Side-chain swaps in a minibinder for a Kaiserbacteria protein

The target is an FAD-binding FR-type domain-containing protein from Candidatus Kaiserbacteria.

Target sequence: MFDVILRACRHPILYSGVRRITTLTFKEKIHETGDIYSFIFTAANLPSWQAGQHSIFTIPARPVEGKTWRPFSVASSPHENEIRIGTIVSAEPSSFKHHLSTLNPGDKIRMFGPYGELYITKKMRHVVGVAGGIGITPFRSIIADLAKNPTDTKLTLIYSAREGQHAYRGDLEKWREQNPNIEIIYTTTPEEVNAELAKQVEAYKNDAHYLLSGPPKMIEALCSKLSESGIAKDHVLNDPFKGY

Starting binder: MAKALRKLLKRFLRRAGPNHPLYQLVQENADNDDLDEDDLEEFVVILLAVGDDDFIAAIIDFFDDDDDDDDD

This is the structural model for those sequences.
């Protein structure tokens, strides 16, 4: 805890006094695949952000019980001029997700951010992404942005989803066709993820950056494998959130 | 640890005052006994990422008070 706070005090660019609190207006709920849904929001003055970043969301107008805030990756890219959240809504959702799922068009929520370091920088010539399930959401933003604003960066995304339930696949393939530097490998098992990641690590080693998003246990396992393979810690990026 | 994080949040509340845009959100989390240490740490990370000047000042004061506790 104190180490994180102390590092924050040493890096004033993250703390330049820029306020990133936005009132969002709910537009629509979209069923993607399985129990994955998207929630689309608009606002008159969206902040700038980097594709891949995440935000914290609250629903002040609803009587949410327990933890009243949730982190979500911003699944839309900046050029889409909307905030898209993709998440799992189970048959017995938490209080927060229940209230999220029952919003009516025009209802307001609050967003803090976006922020985070899970994004592509110009120095990254090769990026290997690994998405597990709903961990696709930051990569939807990244890929949409790369299609609209192409760069020299080559992205290989290993996208794992059980039973072939790959959310956003139609849009992802459309954007991939628009940018020859994007490659997407759809997988369904942990063994396939490990095999594909091993190929990328052998090919690039520390010439690539590794961006990870998915279940916490998957992230922990992949981080350990990358470390054991000699990948530098500053070449492995993931969000600090647990759960979702 | 959770006690220290709640003290930090309460220092922010005193500094910022009830008209501050973050006041209600921070007050709810400082008083919410259902939140564990990991939840509070994540919340503090949010406030740091927002870059609010009053919260950054509260962090600085928090570390100064820990160093100067015996001056009173």

Every structure and binding outcome here comes from a computer prediction, not from measurement.

If L22W+F43Y goes into the starting binder, is the complex more or less stable? Prediction: less stable. These swaps enlarge side chains in binder helices 2 and 3. Neither version has a reliable position on the target, so contacts cannot explain the drop. The starting binder remains the template, the best design so far.

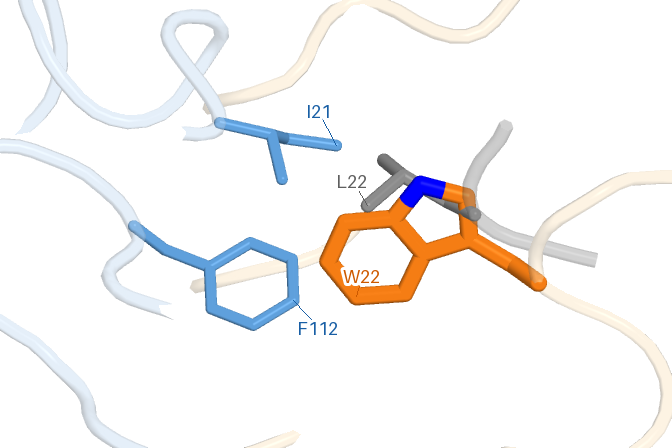
L22W near target Ile21 and Phe112, with the old side chain gray, the new one orange and target residues blue. Each close-up shows one of several predicted models, with close polar atoms joined by dashes; a bond that most other predictions lack is treated as absent in the text.

Is it true that A49Q leaves binding unaffected? Prediction: yes, essentially unaffected. The longer glutamine in helix 3 rests against target Tyr115, but that brings no clear benefit, and the swap is not kept.

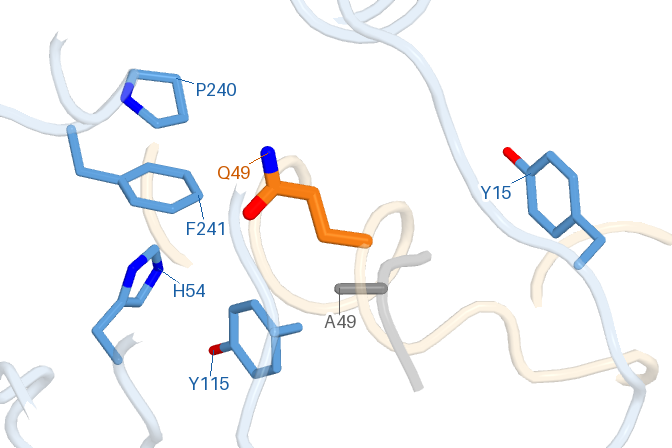
A49Q with target Tyr15, His54, Tyr115, Pro240 and Phe241.

Does I46V disrupt binding? Prediction: no, binding looks undisturbed. Shortening this helix 3 side chain by one carbon leaves the binder's placement as uncertain as before. The template stays.

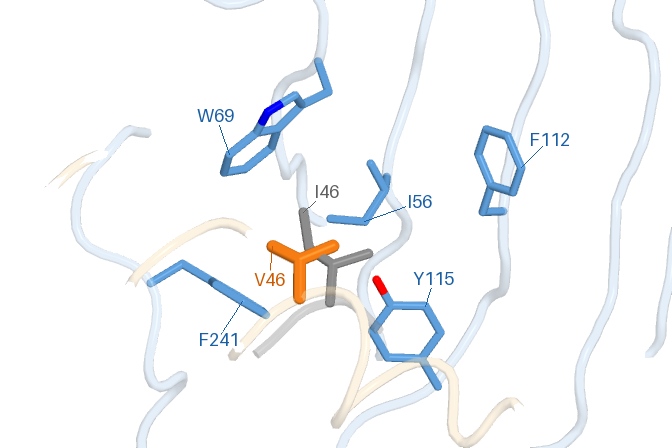
I46V with target Ile56, Trp69, Phe112, Tyr115 and Phe241.

With L5F+A49Q, is the complex more or less stable? Prediction: about equally stable. This candidate adds an aromatic ring in helix 1 to the glutamine tried earlier. It finds no dependable placement, so the Tyr115 contact on the target is not confirmed. Neither swap is kept.

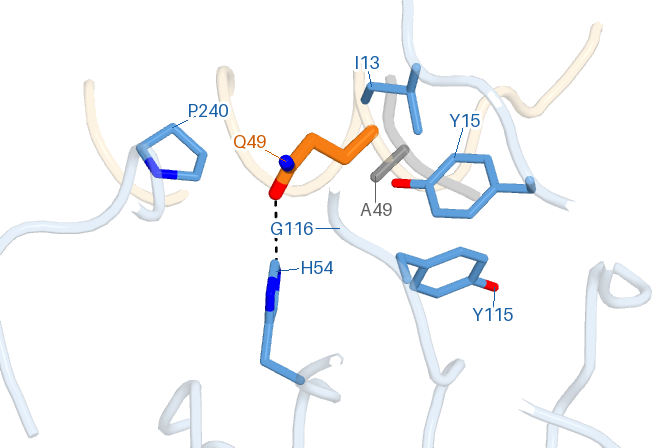
A49Q with target Ile13, Tyr15, His54, Tyr115 and Pro240.

Is binding unaffected by L48I? Prediction: yes, essentially. Moving the branch point of this hydrophobic helix 3 side chain does not settle the binder on the target, and the template is unchanged.

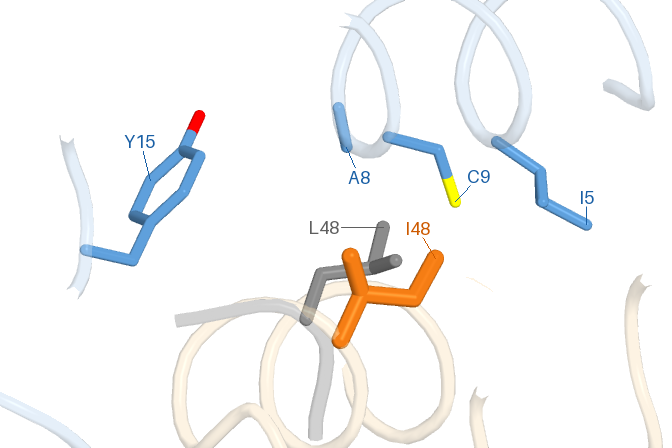
L48I with target Ile5, Ala8, Cys9 and Tyr15.

Does V44D disrupt binding? Prediction: no, it looks undisturbed. The new aspartate in helix 3 hydrogen-bonds to the backbone of target Phe2, Asp3 and Val4 and lies against Phe2, Val4 and Ile5. Carboxylates suit the exposed backbone amides at the start of a helix, yet there is no clear gain here, and Val44 stays.

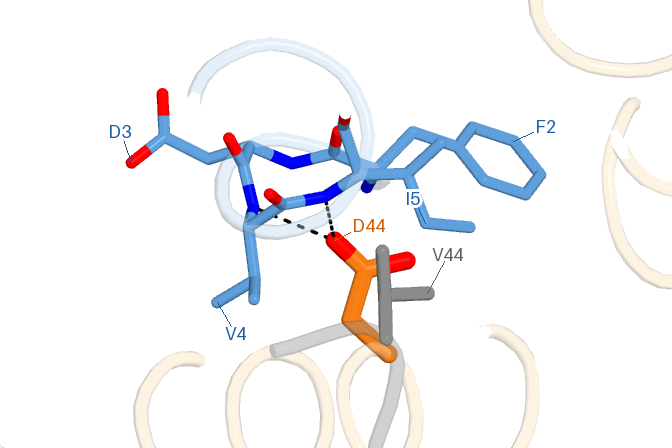
V44D with target Phe2, Asp3, Val4 and Ile5.

Does D39Y+V44L+A49W make the complex more or less stable? Prediction: less stable. All three swaps add bulk to helix 3, but the binder's position remains uncertain, so contacts give no explanation. The candidate is dropped.

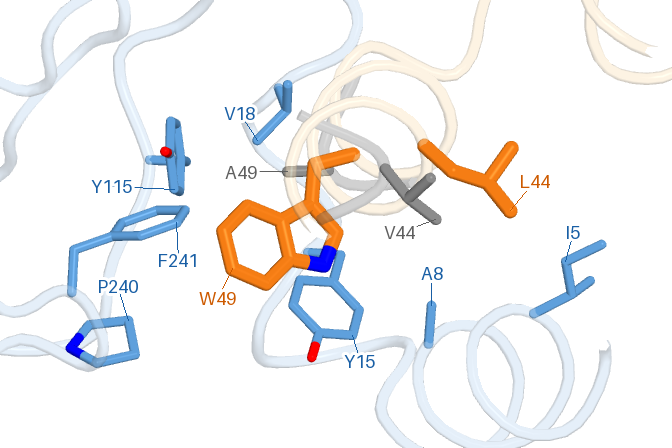
A49W+V44L with target Ile5, Ala8, Tyr15, Val18, Tyr115, Pro240 and Phe241.

Is it true that I46H+V50L leaves binding unaffected? Prediction: no, binding rises greatly. The binder now takes a well-defined position. Its His46 nestles among target Ile56, Trp69, Pro71, Tyr115 and Phe241 and hydrogen-bonds to Tyr115. One helical turn away, its Leu50 lies against target Phe112 and Tyr115.

Histidine plausibly suits this aromatic pocket because it offers both a flat ring and polar nitrogens, while leucine reaches farther than valine and favors a helix more. The swaps arrive together, so neither earns the credit alone. This candidate becomes the template.

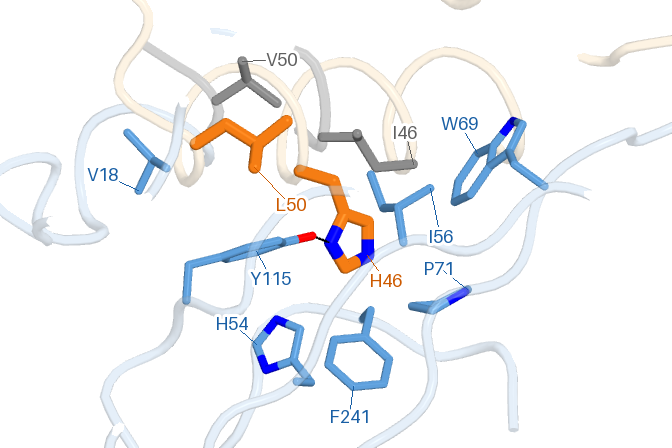
I46H+V50L with target Val18, His54, Ile56, Trp69, Pro71, Tyr115 and Phe241.

Does E28S+E42S+L50V disrupt binding? Prediction: yes, severely. In the template, Glu28 of helix 2 hydrogen-bonds to target Thr68. Glu42 of helix 3 forms a salt bridge with target Lys67, touches Trp69 and Phe241, and hydrogen-bonds to the Lys242 backbone. Short, uncharged serines probably cannot replace these links, and valine may fall short of the rings that Leu50 reaches. The defined placement is lost, though no single swap can be blamed. The template stays.

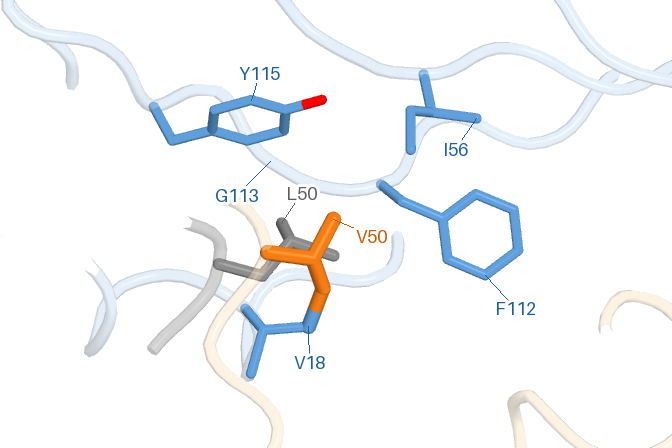
L50V with target Val18, Ile56, Phe112, Gly113 and Tyr115.

With F63I, is the complex more or less stable? Prediction: about equally stable. Phe63 in binder helix 4 touches target Phe2 and Ile5, whereas isoleucine reaches only Ile5. A salt bridge between binder Asp53 and target Arg19 also disappears. Neither lost contact seems essential, but Phe63 stays.

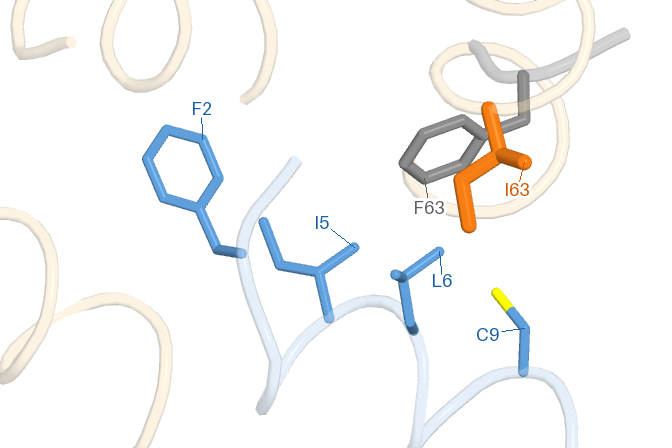
F63I with target Phe2, Ile5, Leu6 and Cys9.

Is binding unaffected by E41A+L50M? Prediction: yes, essentially. In helix 3, Glu41 only grazes target Val4, and alanine makes no lasting contact. Met50 keeps target Tyr115 and trades Phe112 for Ile56, suggesting that another long hydrophobic side chain can serve here. Binder Glu28 gains close contact with target Thr68, while Leu48 loses target Ala8 and the Asp53 salt bridge goes. Neither swap is kept.

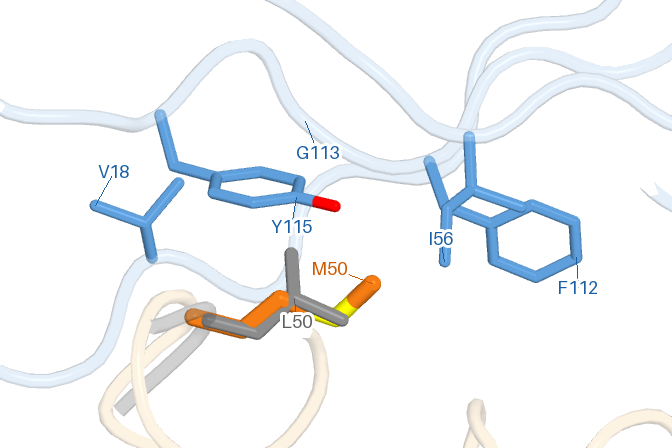
L50M with target Val18, Ile56, Phe112, Gly113 and Tyr115.

Does A2E disrupt binding? Prediction: no, binding looks undisturbed. Neither side chain at this helix 1 position has sustained contact with the target, which likely explains why the added charge matters little. The template is unchanged.

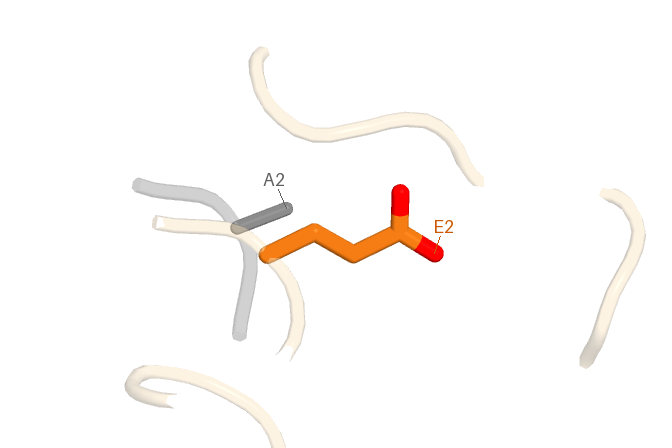
A2E, with no target residue near enough to be drawn.

Does L22V+E41W+H46Y make the complex more or less stable? Prediction: much less stable. The candidate shortens Leu22, which rests on target Phe112, puts a large ring at the lightly engaged position 41, and replaces the pocket histidine. The binder no longer has a reliable position. Tyrosine may be too long for the pocket or unable to reproduce the hydrogen bond to target Tyr115, but either of the other swaps could be responsible. All are discarded.

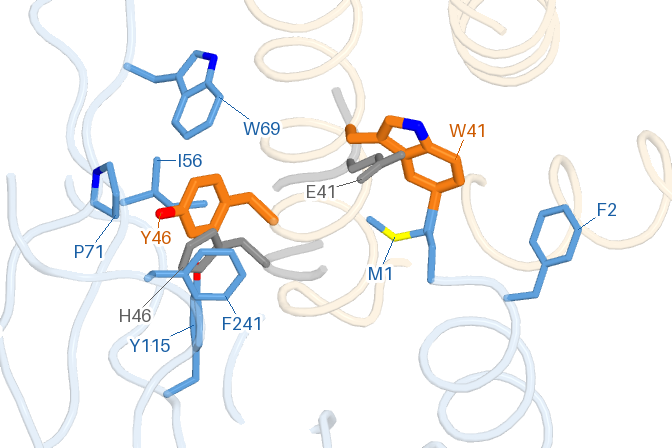
H46Y+E41W with target Met1, Phe2, Ile56, Trp69, Pro71, Tyr115 and Phe241.

Is it true that E41A+A49G+I59A leaves binding unaffected? Prediction: no, binding rises. Ala41 now touches target Met1, in place of the glutamate's faint contact with Val4. Gly49 only skims target Tyr115, which Ala49 rested against. In helix 4, Ile59 lay against target Ile5, whereas Ala59 just brushes Cys9. The Asp53 salt bridge is again absent.

Smaller side chains may let the surfaces fit together more comfortably, but the contacts do not clearly explain the gain, and no swap is tested alone. This candidate becomes the template.

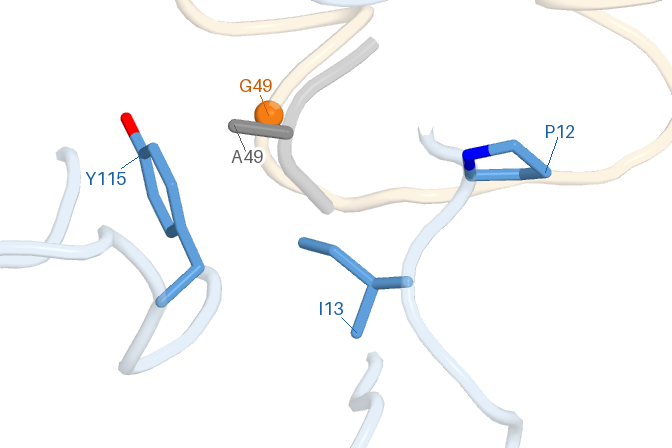
A49G with target Pro12, Ile13 and Tyr115.

Does L47V disrupt binding? Prediction: no, it enhances binding. Leu47 in helix 3 has no persistent target contact, whereas valine lightly touches target Ile56. Binder Leu50 now reaches Ile56 too. The benefit may therefore be partly indirect, with the shorter side chain letting its neighbor settle closer. L47V joins the template.

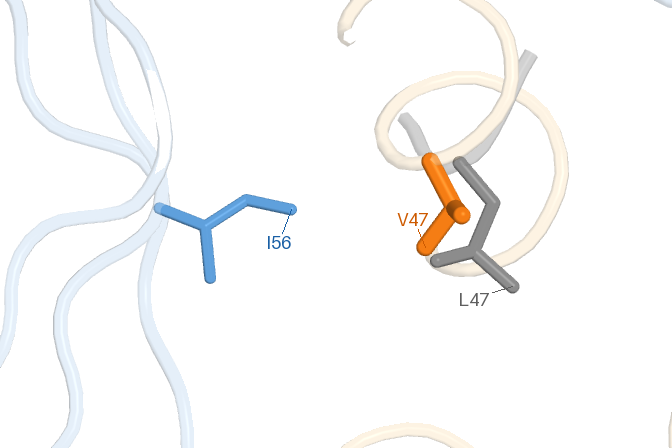
L47V with target Ile56.

With N29T+E37A+D64E, is the complex more or less stable? Prediction: much less stable. Thr29 in helix 2 keeps the asparagine's hydrogen bond to target Trp69 and also presses against that residue. Positions 37 and 64 make no lasting target contact before or after.

The binder shifts, however. Its Leu25 meets target Thr58, its Asp39 forms a salt bridge with Lys67, and its Val47 sits more firmly on Ile56. Meanwhile its Met1 and Leu5 lose target Phe2, and its Glu28 loses the hydrogen bond to Thr68. These losses may outweigh the gains, though which swap causes the shift is unclear. The template stays.

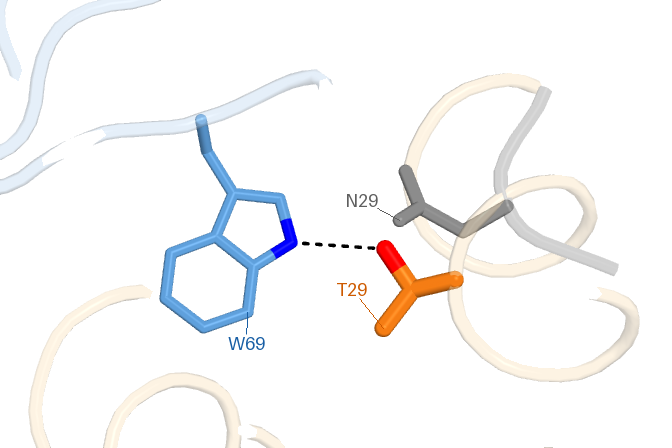
N29T with target Trp69.

The best design overall carries E41A+I46H+L47V+A49G+V50L+I59A. It is predicted to bind far better than the starting binder, with a well-defined interface.

Final binder: MAKALRKLLKRFLRRAGPNHPLYQLVQENADNDDLDEDDLAEFVVHVLGLGDDDFIAAAIDFFDDDDDDDDD

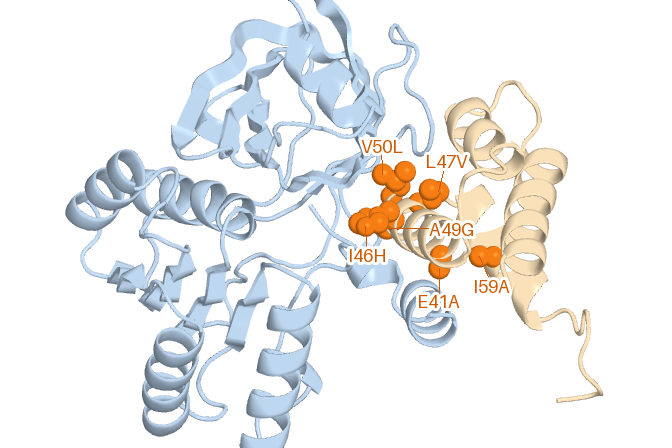
The whole final complex, with the target pale blue, the binder pale orange and side chains that differ from the start as orange spheres.

For this target, the predictions favor an interface centered on binder helix 3. Histidine at 46 fills the pocket of target Ile56, Trp69, Pro71, Tyr115 and Phe241, hydrogen-bonding to Tyr115 and the Pro240 backbone. A long hydrophobic side chain at 50, leucine or perhaps methionine, covers target Ile56 and Tyr115. Leu50 also joins binder Leu22 and Leu25 on target Phe112. Valine is preferred to leucine at 47, and small residues are favored as a set at 41, 49 and 59.

On one flank, the target's loop from Gly66 to Trp69 takes mostly polar partners: binder Glu42 for Lys67, Glu28 for Thr68, Asn29 for Trp69 and Asn32 for the Gly66 backbone. On the other, the target's helix from Phe2 to Cys9 takes hydrophobic ones, including binder Leu5, Val44, Val45, Leu48, Ile60 and Phe63.

The predictions argue against shortening Glu28, Glu42 and Leu50 together, against large aromatic rings at 41 and 46 combined with a smaller residue at 22, and against combinations that shift the binder off its contacts with target Phe2 and Thr68. These warnings all come from grouped swaps, so none singles out one residue.